The nanobody covered a largely helical surface of a bacterial TfoX N-terminal domain-containing protein, where alanine and aromatic side chains lay among charged and polar ones. All structures and binding outcomes described here were computed, and none was measured.

Target sequence: MTPKYKGPSEALAAYDAALMTVIGEEHKGAANPYSSLNGNMFSFLGKEGELALRLGKAEREDFIAAFDSHLAVSYDTVMKEYVAVPDEMLLNQPDETARWLQASYDYAKTLKPKPTKRAKPTK

Starting nanobody: QVQLQESGGGLVQAGGSLRLSCAASGSTFSLKVMGWYRQAPGKEREFVATIGVKGRTNYADSVKGRFTISRDNAKNTVYLQMNSLKPEDTAVYYCAVVDVLLLRFGRSARYWGQGTQVTVSS

Computed backbone of the complex, before any changes:
Amino acid sequence: MTPKYKGPSEALAAYDAALMTVIGEEHKGAANPYSSLNGNMFSFLGKEGELALRLGKAEREDFIAAFDSHLAVSYDTVMKEYVAVPDEMLLNQPDETARWLQASYDYAKTLKPKPTKRAKPTK
Amino acid sequence: QVQLQESGGGLVQAGGSLRLSCAASGSTFSLKVMGWYRQAPGKEREFVATIGVKGRTNYADSVKGRFTISRDNAKNTVYLQMNSLKPEDTAVYYCAVVDVLLLRFGRSARYWGQGTQVTVSS
Repeated sequence: MTPKYKGPSEALAAYDAALMTVIGEEHKGAANPYSSLNGNMFSFLGKEGELALRLGKAEREDFIAAFDSHLAVSYDTVMKEYVAVPDEMLLNQPDETARWLQASYDYAKTLKPKPTKRAKPTK
Repeated sequence: QVQLQESGGGLVQAGGSLRLSCAASGSTFSLKVMGWYRQAPGKEREFVATIGVKGRTNYADSVKGRFTISRDNAKNTVYLQMNSLKPEDTAVYYCAVVDVLLLRFGRSARYWGQGTQVTVSS
């Protein structure tokens, strides 16, 4: 049995479409879709299809104020650098979603690379 | 894919009031951050006010306490109430859909209206 994402399929499809636009790849992870650059996660899709984007402080504050958003929560933990993307943006504004995902990716480029905690064997 | 139409401009004496309206087309108006900008003769277009999707507002320092931005999502309309007008407020006023990523750089609109002239006489 392989754990799988069990949230709304249209949210996953919208997330993958934005990822294809920004980085040319679909999400990582099975049960918990996410994206990373150099070992730093920069976006993820919550279990109910809520997109979270890691942003620098200025962009994070601007996003929250403009869209009446908040810091994302995952498994009851506040994700201090992540904003919760409104579902209507994710589902109905693909260009806006891609622009903010690009900003998230650009922030990730400024972070120090992290080694992965476990290297997966190459077959 | 968004069309914006401003109205309500005109000639007003210093100290007077004027209310601008901006009608927007499109089914996603309630999802847009809206703003007012202005351009005086010989000057660059400048920020005046913005209103977020749930009504949070921001103002340029030069208009704080005198201007009020508001929105009516049922009518797809954004307003600018301008009180205590000064000759320095004379400009063409533009309604805009705001690009939030560029707010801090002063180039913060994705779509512009045609503009409405406001002239404040002394």

Residues were numbered sequentially along each chain, not by an antibody scheme. Each variant was compared with the working design, initially the starting nanobody, and a change was carried forward only where stated.

D99I replaced the binder's Asp99, a CDR3 residue that formed a salt bridge with target Arg99. The predicted effect was strongly negative. The variant could not be placed confidently on the target, probably because isoleucine left the arginine without its charged partner.

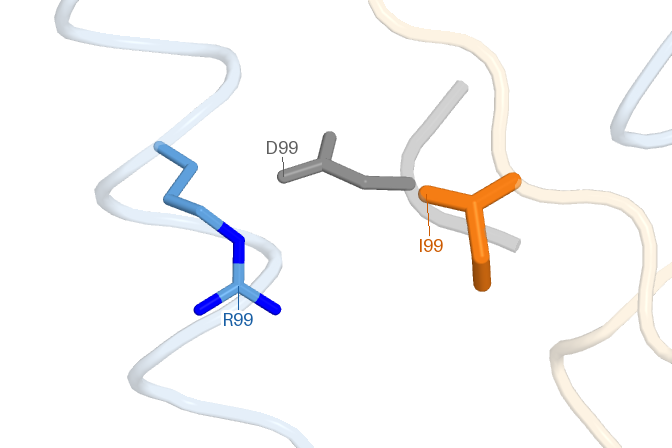
D99I beside target Arg99, with the old side chain in gray, the new one in orange and the target in blue. Only one of the repeated predictions is pictured each time, with dashes for its possible hydrogen bonds; some don't hold up in repeat predictions, and the text doesn't count them.

L101Q altered Leu101 in CDR3, which rested against target Arg99 and Trp100. Predicted binding was reduced, and no reliable complex emerged. A polar amide presumably suited the tryptophan ring and the arginine's aliphatic stem less well than leucine did.

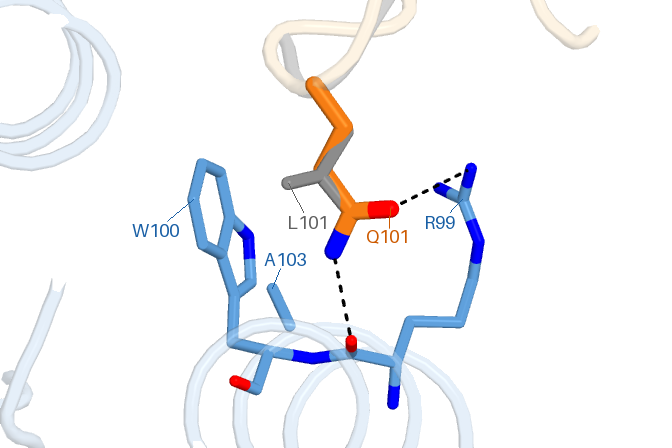
L101Q with target Arg99, Trp100 and Ala103.

In CDR1, K32Y exchanged a lysine that only grazed target Gln93. The variant ranked higher and became the working design. Tyr32 touched Gln93 just as lightly, so the contacts did not explain the gain.

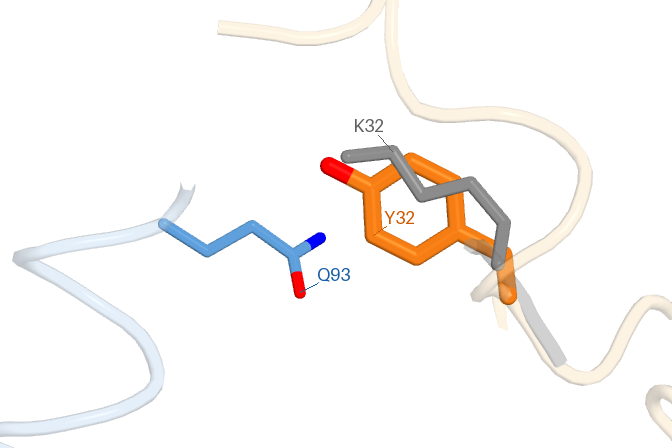
K32Y near target Gln93.

Y32S then swapped that tyrosine, with its marginal contact to target Gln93, for a small polar residue. Predicted binding was essentially unchanged, and tyrosine was retained. Ser32 made no consistent contact with the target, suggesting that the aromatic ring had contributed little.

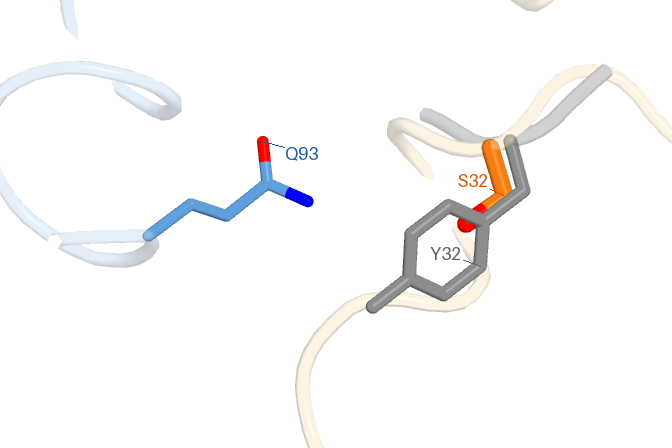
Y32S near target Gln93.

Y32N put an amide in place of the same tyrosine beside target Gln93. This brought a predicted gain and was carried forward. Asn32 formed a hydrogen bond to Gln93, which lysine, tyrosine and serine had not done. Its length and amide group probably suited pairing with the glutamine.

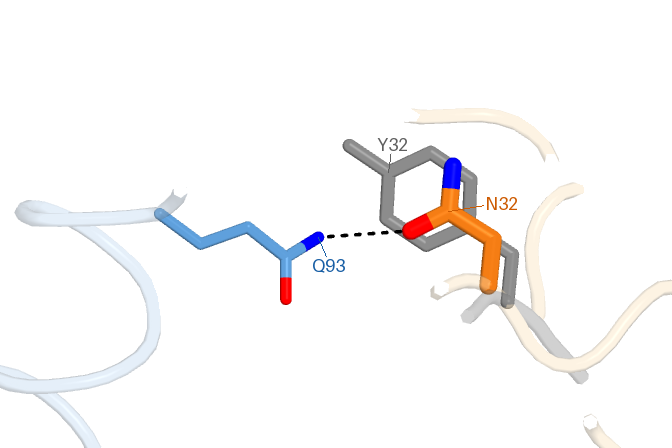
Y32N near target Gln93.

D99G removed the binder side chain that paired with target Arg99. A large predicted loss followed, with no dependable binding geometry. Since glycine fared badly just as isoleucine had, the missing carboxylate was a likelier cause than crowding.

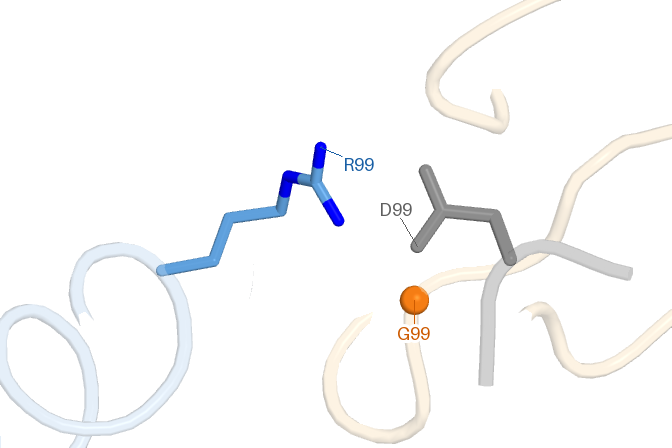
D99G with target Arg99.

V100L lengthened Val100 of CDR3, which nestled among target Asp62, Ala66, Phe67 and Trp100. The variant ranked far lower, and its placement was uncertain. Both side chains are hydrophobic, so the site probably lacked room for leucine's extra carbon and different branching.

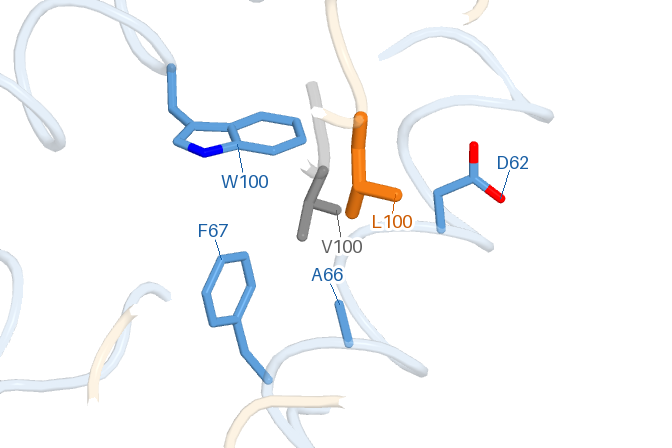
V100L among target Asp62, Ala66, Phe67 and Trp100.

In CDR2, K54F replaced a lysine lying against Asp68 in a target loop. Predicted binding was sharply reduced, and no convincing bound arrangement was found. Although Lys54 had formed no salt bridge, a flexible, positive side chain probably suited this acidic neighbor better than a phenyl ring.

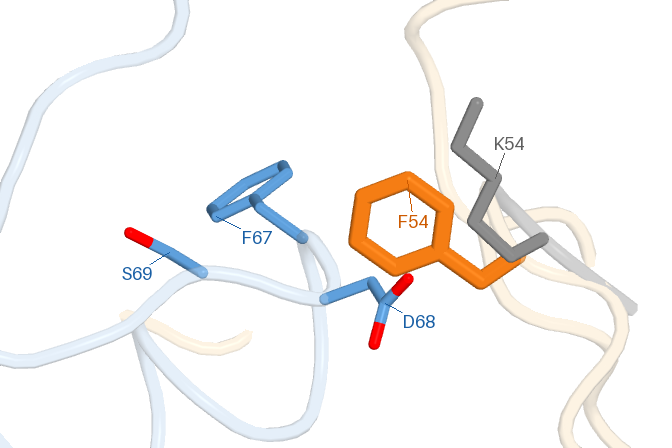
K54F overlaid on the earlier design's pose, with target Phe67, Asp68 and Ser69.

D99P substituted proline for the binder aspartate that bridged to target Arg99. The predicted effect was strongly negative, and the complex was poorly defined. Like isoleucine and glycine, proline could not supply the charge, and its ring may also have constrained CDR3.

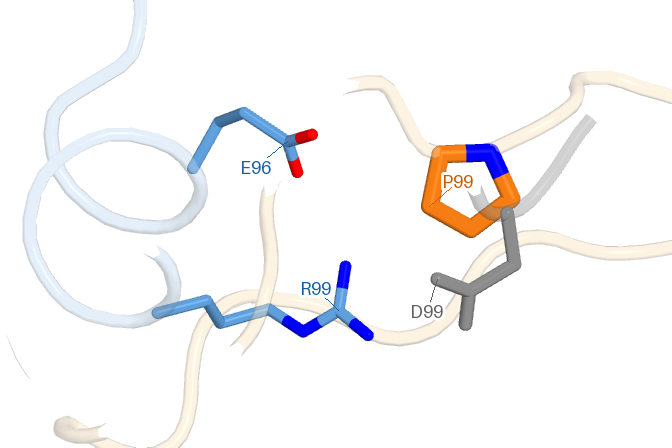
D99P overlaid on the earlier design's pose, with target Glu96 and Arg99.

R110E reversed the charge of Arg110 in CDR3, which formed a salt bridge with target Glu96 while lying against the like-charged target Arg99. The result was a large predicted loss, without a trustworthy pose. Trading attraction to Glu96 for repulsion probably outweighed any benefit near the target arginine.

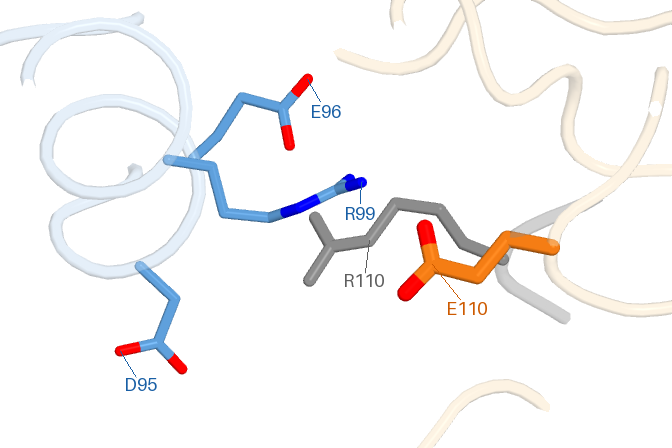
R110E with target Asp95, Glu96 and Arg99.

L101M offered an unbranched hydrophobic side chain where the binder's leucine met target Arg99 and Trp100. This variant ranked far lower. Met101 touched the same residues, so the contacts alone did not account for the drop, although its greater flexibility may have made packing more costly.

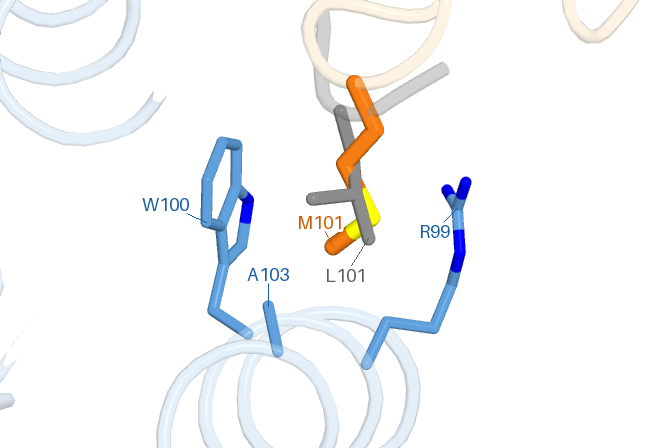
L101M with target Arg99, Trp100 and Ala103.

N32V replaced the CDR1 asparagine that was hydrogen-bonded to target Gln93. Predicted binding was greatly reduced. Val32 merely brushed Gln93, and binder Val100 lost its contact with target Phe67. The valine side chain could not keep the hydrogen bond, and its branching close to the backbone may have disturbed the neighboring loops as well.

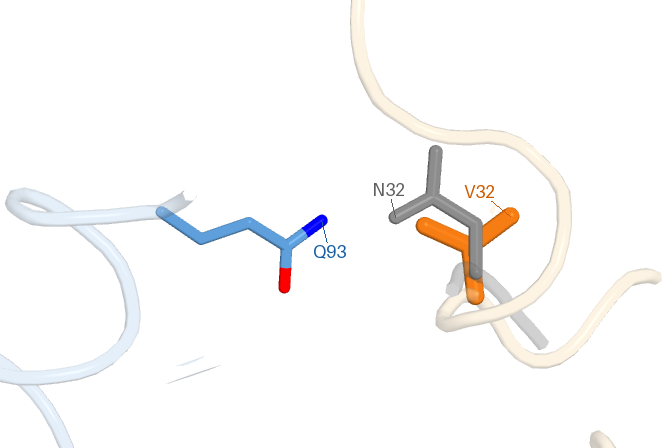
N32V near target Gln93.

G52N added a side chain to Gly52 of CDR2, which had only skimmed target Ala66. The predicted effect was strongly positive, and the variant became the working design. Asn52 lay against Ala66 and formed a hydrogen bond to the backbone of target Ala65. It probably filled unused space while engaging the backbone, the only polar partner that alanines offer.

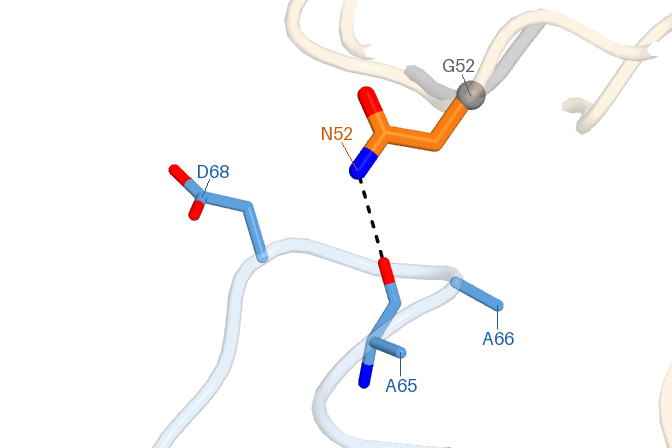
G52N with target Ala65, Ala66 and Asp68.

L101V shortened the binder leucine in contact with target Arg99 and Trp100. A large predicted loss resulted, and the binding mode was uncertain. Valine may have been too short to reach these partners. Together with glutamine and methionine, it suggested that leucine's shape mattered beyond hydrophobicity alone.

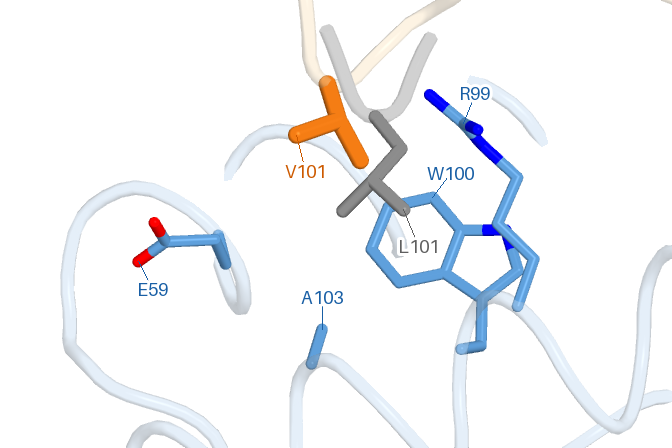
L101V with target Glu59, Arg99, Trp100 and Ala103.

V33L enlarged Val33 of CDR1, which sat against target Ala66. The variant ranked lower. Leu33 kept that contact but gained no other, so the added bulk may simply have been harder to accommodate.

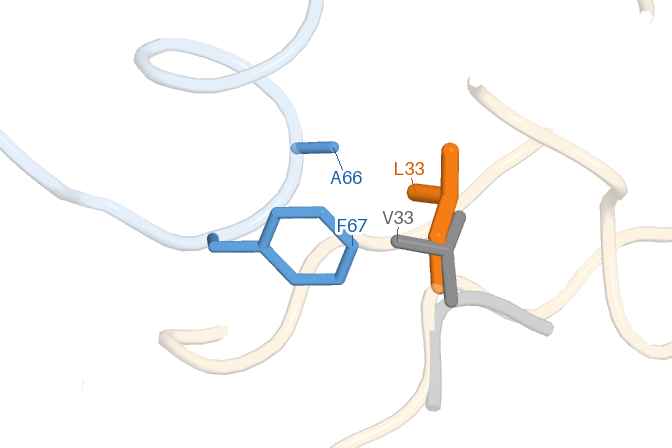
V33L with target Ala66 and Phe67.

L101M was tested again, now with binder Asn52 present and Leu101 still resting on target Arg99 and Trp100. Predicted binding was greatly reduced. Methionine once more kept both contacts, and the preference for leucine apparently held regardless of the CDR2 change.

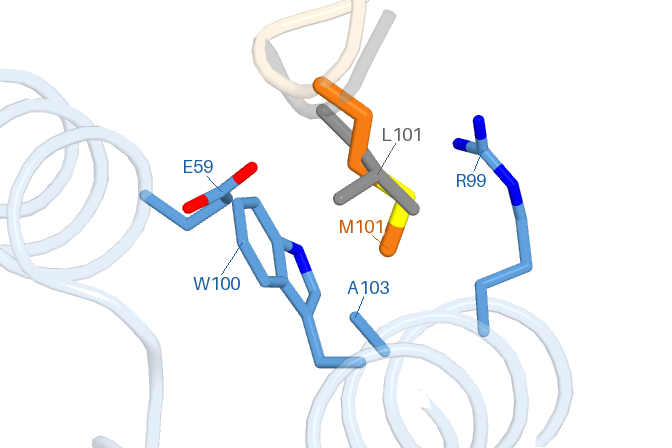
L101M with target Glu59, Arg99, Trp100 and Ala103.

F105L replaced a CDR3 phenylalanine that made glancing contact with target Glu59. The predicted effect was about neutral, and the change was not kept. Leu105 had no persistent target contact, while binder Arg104 gained packing against target Asp62. The ring therefore seemed peripheral to the interface.

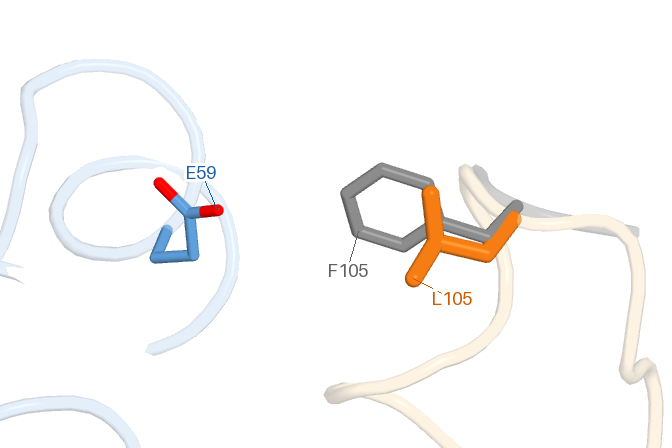
F105L near target Glu59.

The best design overall carried K32N, reached by way of tyrosine, and G52N. It ranked far higher than the starting nanobody, and its interface was predicted with confidence.

Final nanobody: QVQLQESGGGLVQAGGSLRLSCAASGSTFSLNVMGWYRQAPGKEREFVATINVKGRTNYADSVKGRFTISRDNAKNTVYLQMNSLKPEDTAVYYCAVVDVLLLRFGRSARYWGQGTQVTVSS

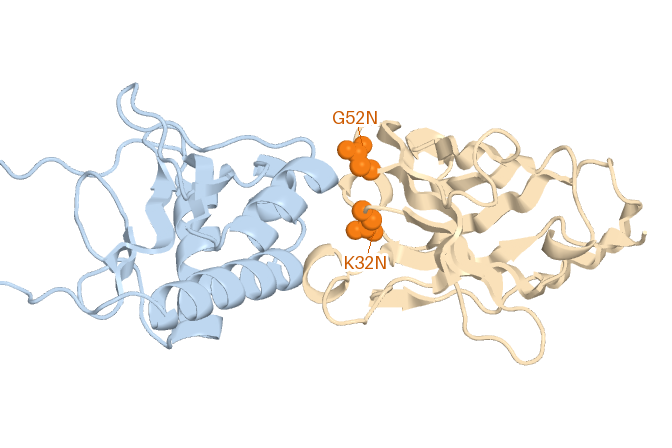
The final complex, with the target in pale blue, the binder in pale orange and the side chains that differ from the start as orange spheres.

Overall, the predictions favored closely fitted hydrophobic residues in CDR3, flanked by complementary charges. On the binder, position 100 called for a compact valine against target Asp62, Ala66, Phe67 and Trp100, and position 101 for leucine against target Arg99 and Trp100. Binder Asp99 and Arg110 supplied salt bridges to target Arg99 and Glu96, respectively, and lysine was preferred to phenylalanine at binder position 54, beside target Asp68. Short amides were favored at binder positions 32 and 52, where they could hydrogen-bond to target Gln93 and the Ala65 backbone.

Other modelled contacts went untested. Binder Arg104 formed a salt bridge with target Asp62, binder Val53 shared a backbone hydrogen bond with target Ala66, and binder Thr28 and Leu31 together covered target Glu88, Asn92 and Gln93. The predictions argued against removing the charge at binder positions 54 or 99, reversing it at 110, placing valine at 32, enlarging Val33 or Val100, or replacing Leu101 even with a similar hydrophobic residue.